Biochemist: The target is holo-[acyl-carrier-protein] synthase from Spiroplasma. What is its site like?

Structural biologist: Its strands present a hydrophobic surface with charged edges, beside a partly aromatic patch involving helices. All structures and outcomes here come from computation, not experiment.

Biochemist: The target sequence is: MSKIGIDIVQIDRIKLEEKYVAQILHPDEYQFFEALTLVEAKKQFLAGRWAAKEAIFKVIDLNIAPKSISIGYKDNKPVVLTDNLSHIEISISHEKDYAVSVALNLVN

The starting minibinder is: DEVELIREDVSELRELIARARVARGLGEPEHPDAPGPVELSPPEKKQFDRLVDRMRERVARAQ

Folding the sequences together gives this model.
Amino acid sequence: MSKIGIDIVQIDRIKLEEKYVAQILHPDEYQFFEALTLVEAKKQFLAGRWAAKEAIFKVIDLNIAPKSISIGYKDNKPVVLTDNLSHIEISISHEKDYAVSVALNLVN
Amino acid sequence: DEVELIREDVSELRELIARARVARGLGEPEHPDAPGPVELSPPEKKQFDRLVDRMRERVARAQ
Repeated sequence: MSKIGIDIVQIDRIKLEEKYVAQILHPDEYQFFEALTLVEAKKQFLAGRWAAKEAIFKVIDLNIAPKSISIGYKDNKPVVLTDNLSHIEISISHEKDYAVSVALNLVN
Repeated sequence: DEVELIREDVSELRELIARARVARGLGEPEHPDAPGPVELSPPEKKQFDRLVDRMRERVARAQ
């Protein structure tokens, strides 16, 4: 049975201290985060990644940490790169105050 | 089909953000995950909230 998850993160909740960033980001995701120069852009990125990983948790049965999930890009769109989760489809949208993400775990 | 309805909602949300960017003279975002702030007008914000609520309701019904 296919599962659908959604999460929304208020961008103002994001803190850029290393200890908080390290709870959200997979090591492979740091390159994308570090390429951003503006504080607001960094907060948007983290809020989006947090929302995406929370949405993914709602559609899987694994008990893993957010930093265990690697999200990259394909054709300028976010995709899950973690091996056993790469079938999960995600979407991330932003506006000034919020990031929202939807995760779809489709069964063949 | 709940999946197709959610995909339609996601598409509608993305179009709302894209139109808001055009209305404020913003170009295509340089980063898909960090497009830079776009401030939604009050009616645009209401539509954003409505779409998010609708998606949440569809997810809850699928539980």

What about asparagine in place of the binder's His31 and isoleucine in place of Ala34?

Structural biologist: In the binder's loop, His31 grazes target Phe32 and Tyr73, and Ala34 rests on target Leu36. The design ranks worse, with no reliable pose to explain why.

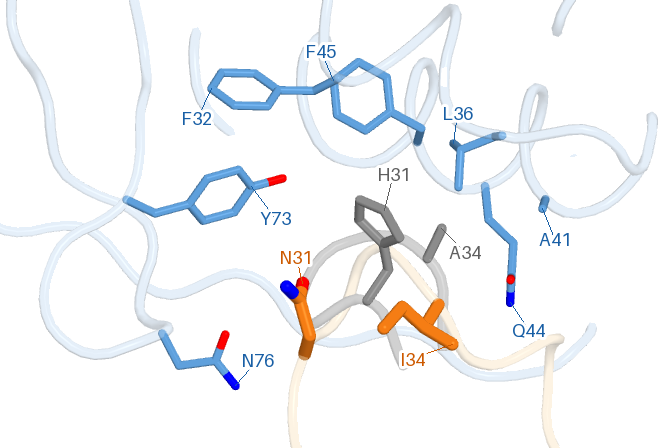
Asparagine in place of His31 and isoleucine in place of Ala34, overlaid on the earlier pose, with old side chains gray, new ones orange, and target residues, including Phe32, Leu36 and Tyr73, blue. These views use one predicted model apiece and draw its polar contacts as dashes; a bond that most other predictions lack is treated as absent in the text.

Biochemist: Isoleucine in place of Glu39, with arginine in place of Val52?

Structural biologist: Loop residue Glu39 touches target Lys96; Val52, in helix 2, brushes target Ile6, Ile8 and Val100. Predicted affinity falls. The pose is uncertain, but charge may suit that hydrophobic patch poorly.

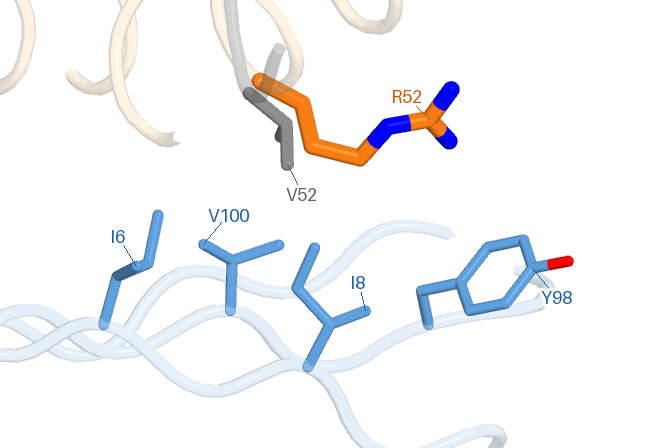
Arginine in place of Val52, with target Ile6, Ile8 and Val100.

Biochemist: Leucine in place of Val3 and aspartate in place of Ala34?

Structural biologist: Val3, in helix 1, meets target Leu106, and Ala34 meets target Leu36. The pair is predicted to be tolerated. Leucine adds target Leu104, while aspartate reaches target Phe45, Arg49 and Tyr73, without net benefit.

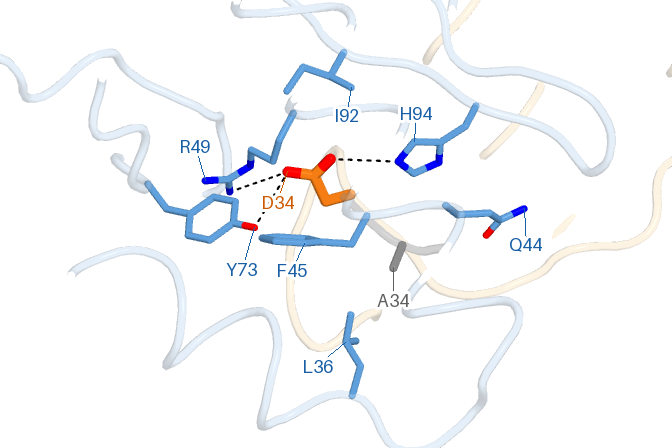
Aspartate in place of Ala34, with target Phe45, Arg49 and Tyr73.

Biochemist: Lysine in place of Arg7, plus asparagine in place of Arg56?

Structural biologist: Arg7 forms a salt bridge with target Glu89 and lies against Leu104; the binder's Arg56 touches target Ile6. This ranks far worse, with no dependable pose. Shorter side chains may miss those partners.

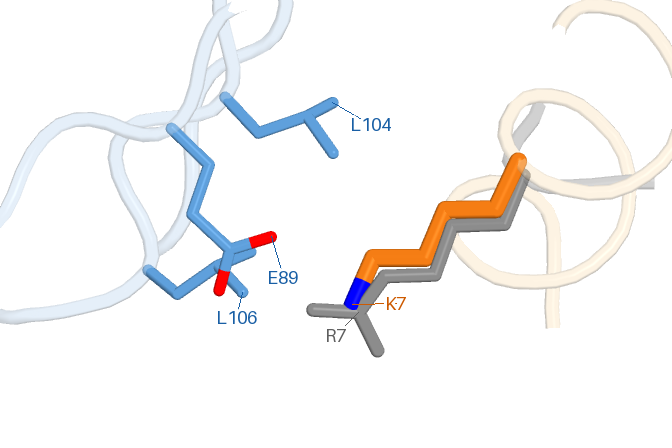
Lysine in place of Arg7, with target Glu89 and Leu104.

Biochemist: Arginine in place of Lys45 and isoleucine in place of Met55?

Structural biologist: In helix 2, Lys45 pairs with target Glu95 and Asp97, and Met55 contacts target Ile6. The ranking hardly moves. Both salt bridges and the Ile6 contact persist, probably because the chemistry is conserved.

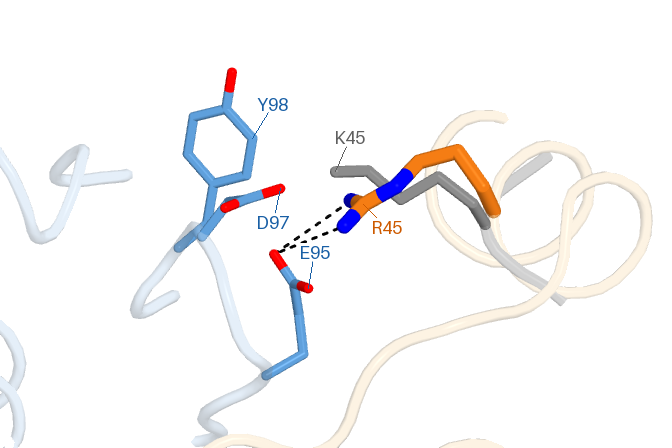
Arginine in place of Lys45, with target Glu95 and Asp97.

Biochemist: And glutamate in place of Arg14?

Structural biologist: Arg14, in helix 1, skims target Ser91 and Ser93. Predicted affinity rises sharply, making this the best design so far. Glutamate only grazes Ser93, so its contacts don't explain the gain; charge reversal near target Lys77 may help.

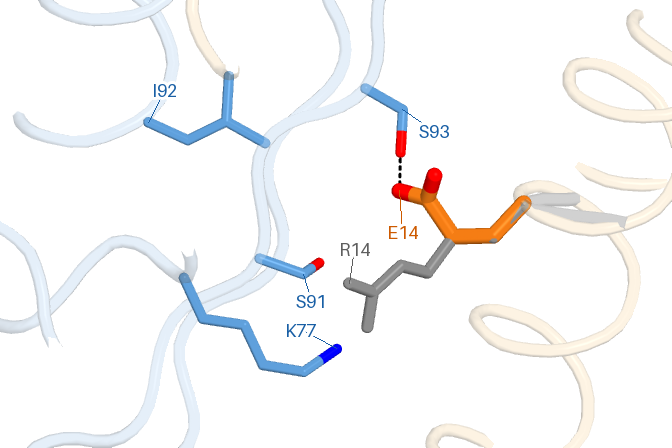
Glutamate in place of Arg14, with target Lys77, Ser91 and Ser93.

Biochemist: Keeping Glu14, what about arginine in place of Ser11?

Structural biologist: Ser11 has no lasting target contact. Predicted affinity is about unchanged. Arginine finds no partner either, which probably explains it.

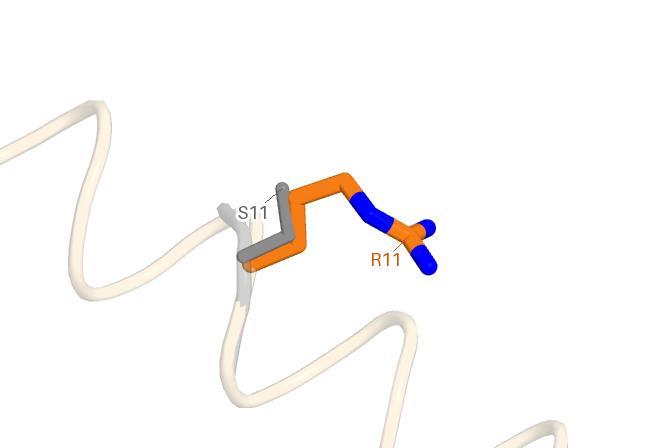
Arginine in place of Ser11, with no target residue close enough to draw.

Biochemist: Phenylalanine in place of Glu14 and valine in place of Lys45?

Structural biologist: Glu14 brushes target Ser93, and Lys45 pairs with target Glu95. The predicted effect is strongly negative. No reliable pose emerges, and losing either charge could be responsible.

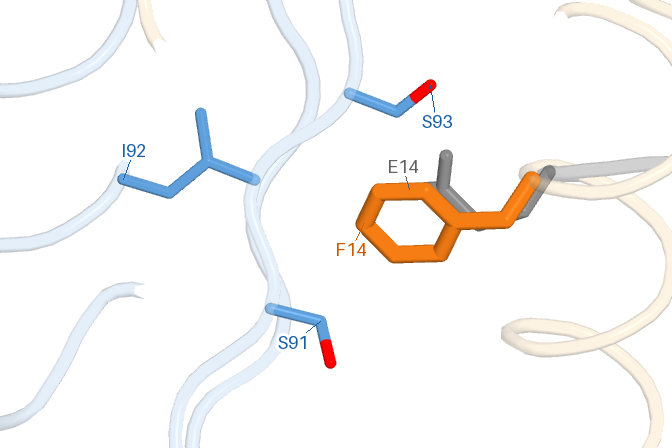
Phenylalanine in place of Glu14, with target Ser91 and Ser93.

Biochemist: Arginine in place of Lys46, with tyrosine in place of Val52?

Structural biologist: Lys46 lacks a steady partner, while Val52 sits on target Val100. This ranks better and becomes the best design so far. Arg46 stays free, and tyrosine covers target Ile6, Ile8 and Val100. Broader packing may help, though neither replacement is isolated.

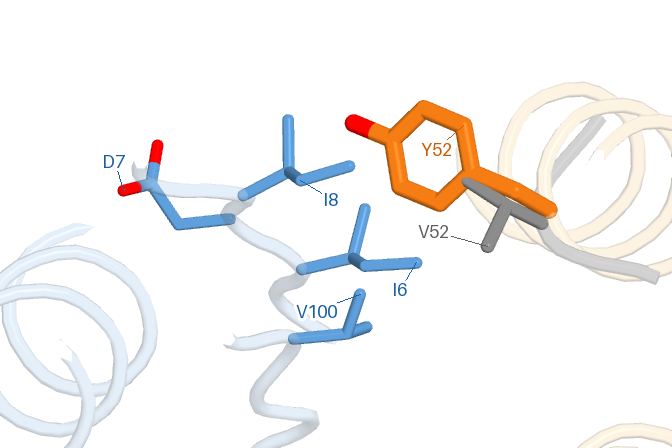
Tyrosine in place of Val52, with target Ile6, Ile8 and Val100.

Biochemist: From there, alanine in place of Pro35 and valine in place of Tyr52?

Structural biologist: Loop residue Pro35 touches target Gln44 and His94; Tyr52 covers that hydrophobic patch. The pair comes out ahead in the prediction, so the best design so far carries Glu14, Ala35 and Arg46, with Val52 restored. Valine contacts target Ile8, Tyr98 and Val100, and alanine has no steady partner. Removing proline may relax the loop, and tyrosine appears dispensable.

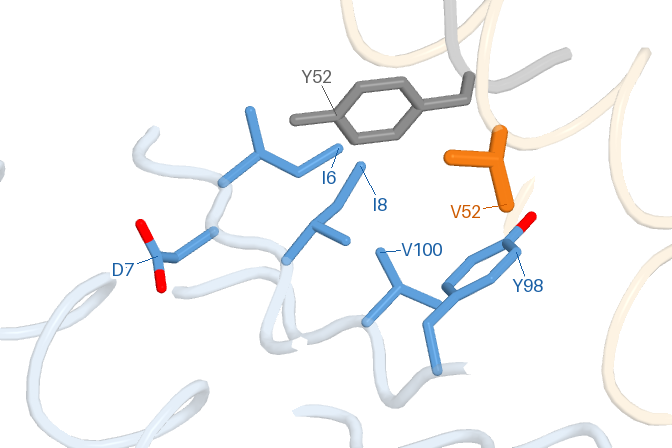
Valine in place of Tyr52, with target Ile8, Tyr98 and Val100.

Biochemist: How about serine in place of His31?

Structural biologist: His31 now nestles against target Phe32 and Tyr73. The replacement is predicted to be very damaging. Serine merely grazes target Asn76, suggesting that packing against those aromatics matters.

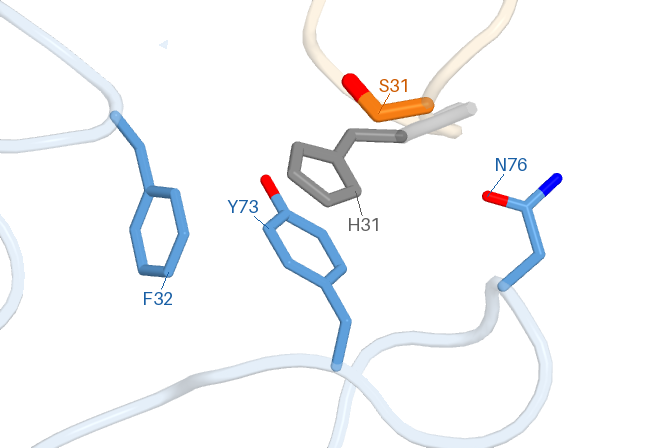
Serine in place of His31, with target Phe32, Tyr73 and Asn76.

Biochemist: Alanine in place of Arg56?

Structural biologist: Arg56, in helix 2, lies across target Ile6 and Ile8. The design ranks about level. Alanine scarcely reaches Ile6, so the long side chain seems optional. That casts suspicion on Lys7 in the earlier pair, without clearing Asn56.

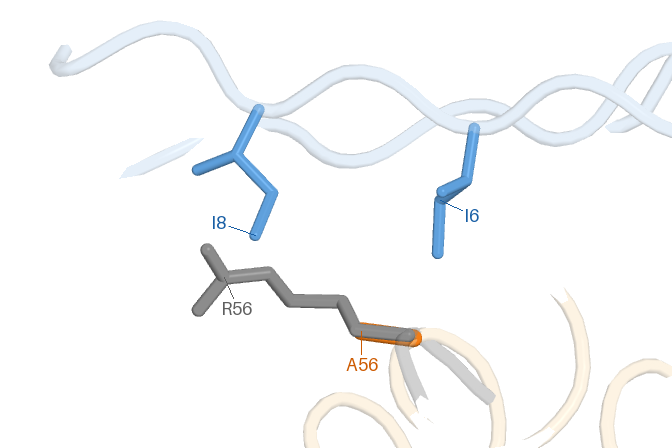
Alanine in place of Arg56, with target Ile6 and Ile8.

Biochemist: Glycine in place of Asp33 and arginine in place of Val52?

Structural biologist: Asp33 contacts the target's Phe45 and Ile92, forms a salt bridge with its Arg49 and hydrogen-bonds to its Tyr73. Val52 meets target Ile8, Tyr98 and Val100. The design comes out behind in the prediction. Glycine makes only a backbone hydrogen bond to Tyr73, and arginine loses Val100; either loss could matter.

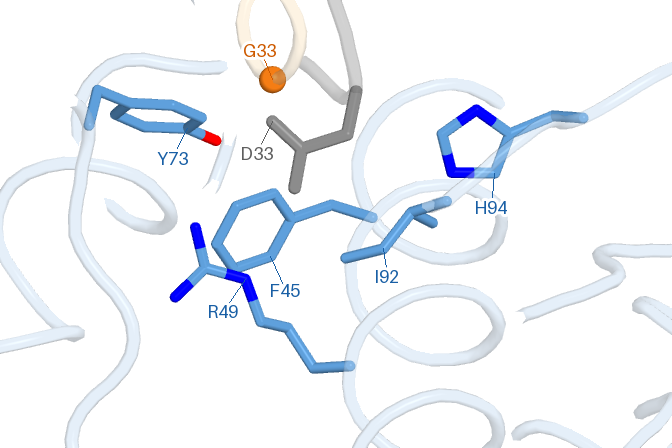
Glycine in place of Asp33, with target Phe45, Arg49 and Tyr73.

Biochemist: Tyrosine in place of the binder's Ile6?

Structural biologist: That helix 1 residue leans on target Ile4. Predicted affinity falls steeply. Tyrosine adds target Val102 and hydrogen bonds to the target backbone at Gly5 and Ala103, but binder Val3 and Val10 lose some partners. Its bulk may shift the helix.

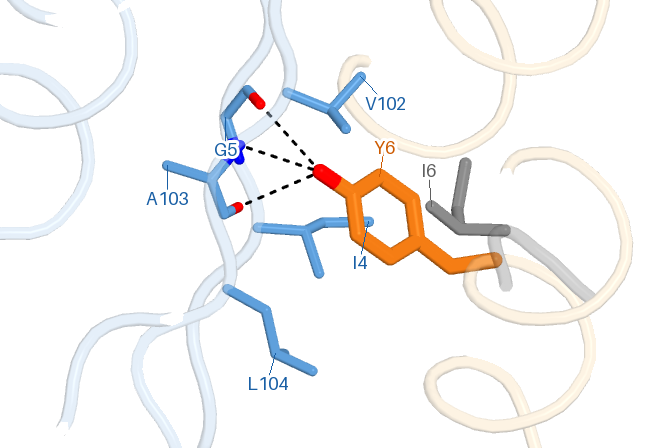
Tyrosine in place of Ile6, with target Ile4, Gly5, Val102 and Ala103.

Biochemist: Aspartate in place of Ile17, plus isoleucine in place of Gln63?

Structural biologist: Ile17, in helix 1, skims target His94, and terminal Gln63 hydrogen-bonds to target Ser2. The predicted effect is negative. Neither new residue holds a contact, so either loss may contribute.

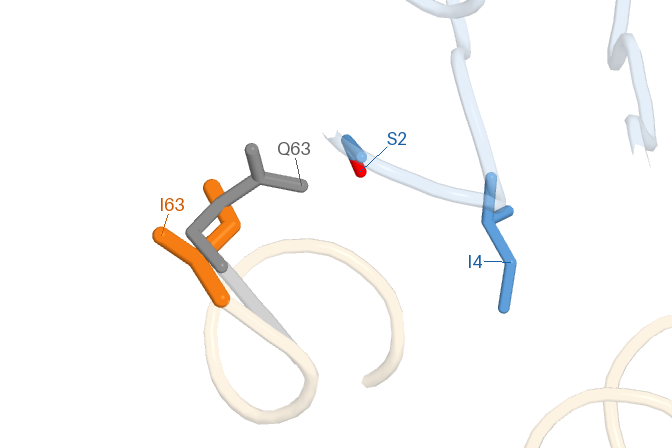
Isoleucine in place of Gln63, with target Ser2 and Ile4.

Biochemist: Glutamate in place of Ile6 and histidine in place of Asp33?

Structural biologist: Binder Ile6 meets target Ile4, and Asp33 engages target Arg49 and Tyr73. This ranks far worse, leaving the pose uncertain. Burying a charge and removing a salt bridge are both plausible costs.

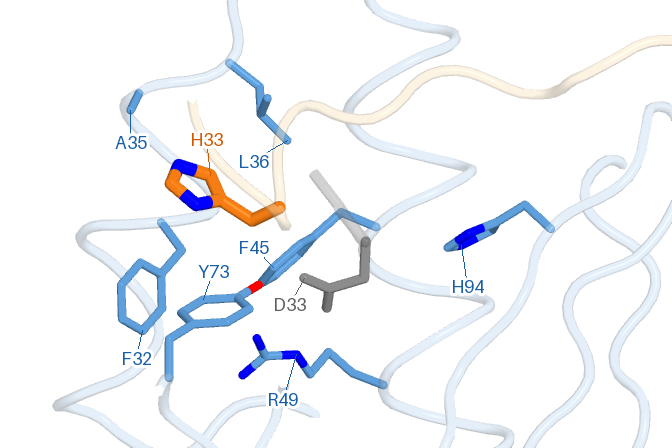
Histidine in place of Asp33, with target Phe45, Arg49 and Tyr73.

Biochemist: What does alanine in place of Asp49 do?

Structural biologist: Asp49, in helix 2, hydrogen-bonds to target Tyr98 but sits near the similarly charged target Glu95. Predicted affinity falls. Alanine has no steady partner and binder Phe48 loses some packing, which apparently outweighs any relief from repulsion.

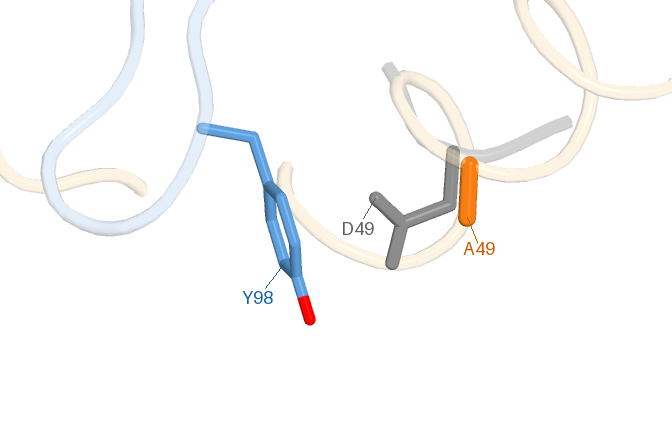
Alanine in place of Asp49, with target Tyr98.

Biochemist: Methionine in place of Ala34?

Structural biologist: Ala34 fits against target Leu36 and Phe45. The replacement is predicted to be damaging. Methionine adds target Phe32 and Tyr73, but binder His31 loses Phe32, suggesting competition for space.

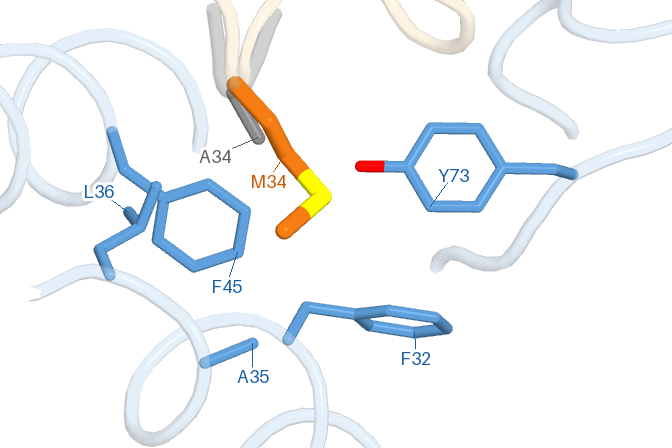
Methionine in place of Ala34, with target Phe32, Leu36, Phe45 and Tyr73.

Biochemist: Leucine in place of Pro37?

Structural biologist: Pro37 lightly touches target Glu40 and Gln44. The design ranks worse. Leucine settles on target Glu40 and Ala41, while binder His31, Asp33 and Ala34 lose contacts, perhaps because proline helps shape the loop.

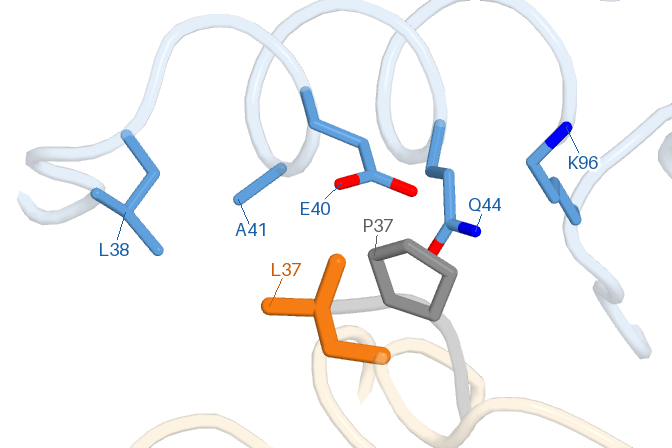
Leucine in place of Pro37, with target Glu40, Ala41 and Gln44.

Biochemist: Which design is best overall?

Structural biologist: The one with glutamate in place of Arg14, alanine in place of Pro35 and arginine in place of Lys46. It ranks far better than the start, with a confidently predicted interface.

Its sequence is: DEVELIREDVSELEELIARARVARGLGEPEHPDAAGPVELSPPEKRQFDRLVDRMRERVARAQ

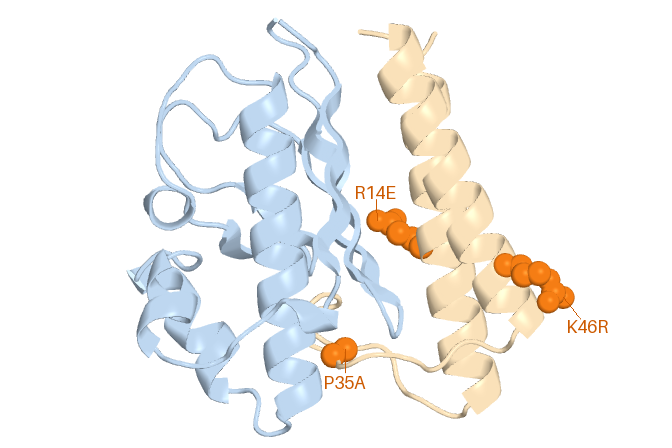
The final complex, target pale blue and binder pale orange, with side chains that differ from the start as orange spheres.

Biochemist: So what does this target want from a binder?

Structural biologist: The predictions favor hydrophobic side chains over the target's strands, supplied by binder Val3, Ile6, Val10, Leu13, Phe48, Val52 and Val59. Around them, they favor complementary charges: Arg7 for target Glu89, Asp33 for target Arg49, lysine or arginine at 45 for target Glu95, and glutamate at 14, the clearest single gain. They also favor His31 against the target's aromatics, proline at 37, and Asp49 bonded to target Tyr98.

They argue against tyrosine at binder position 6 and bulky hydrophobic residues at 34, and less certainly against charge at 6 or 52. Added contacts that cost neighboring residues their packing tend to come out behind in the prediction.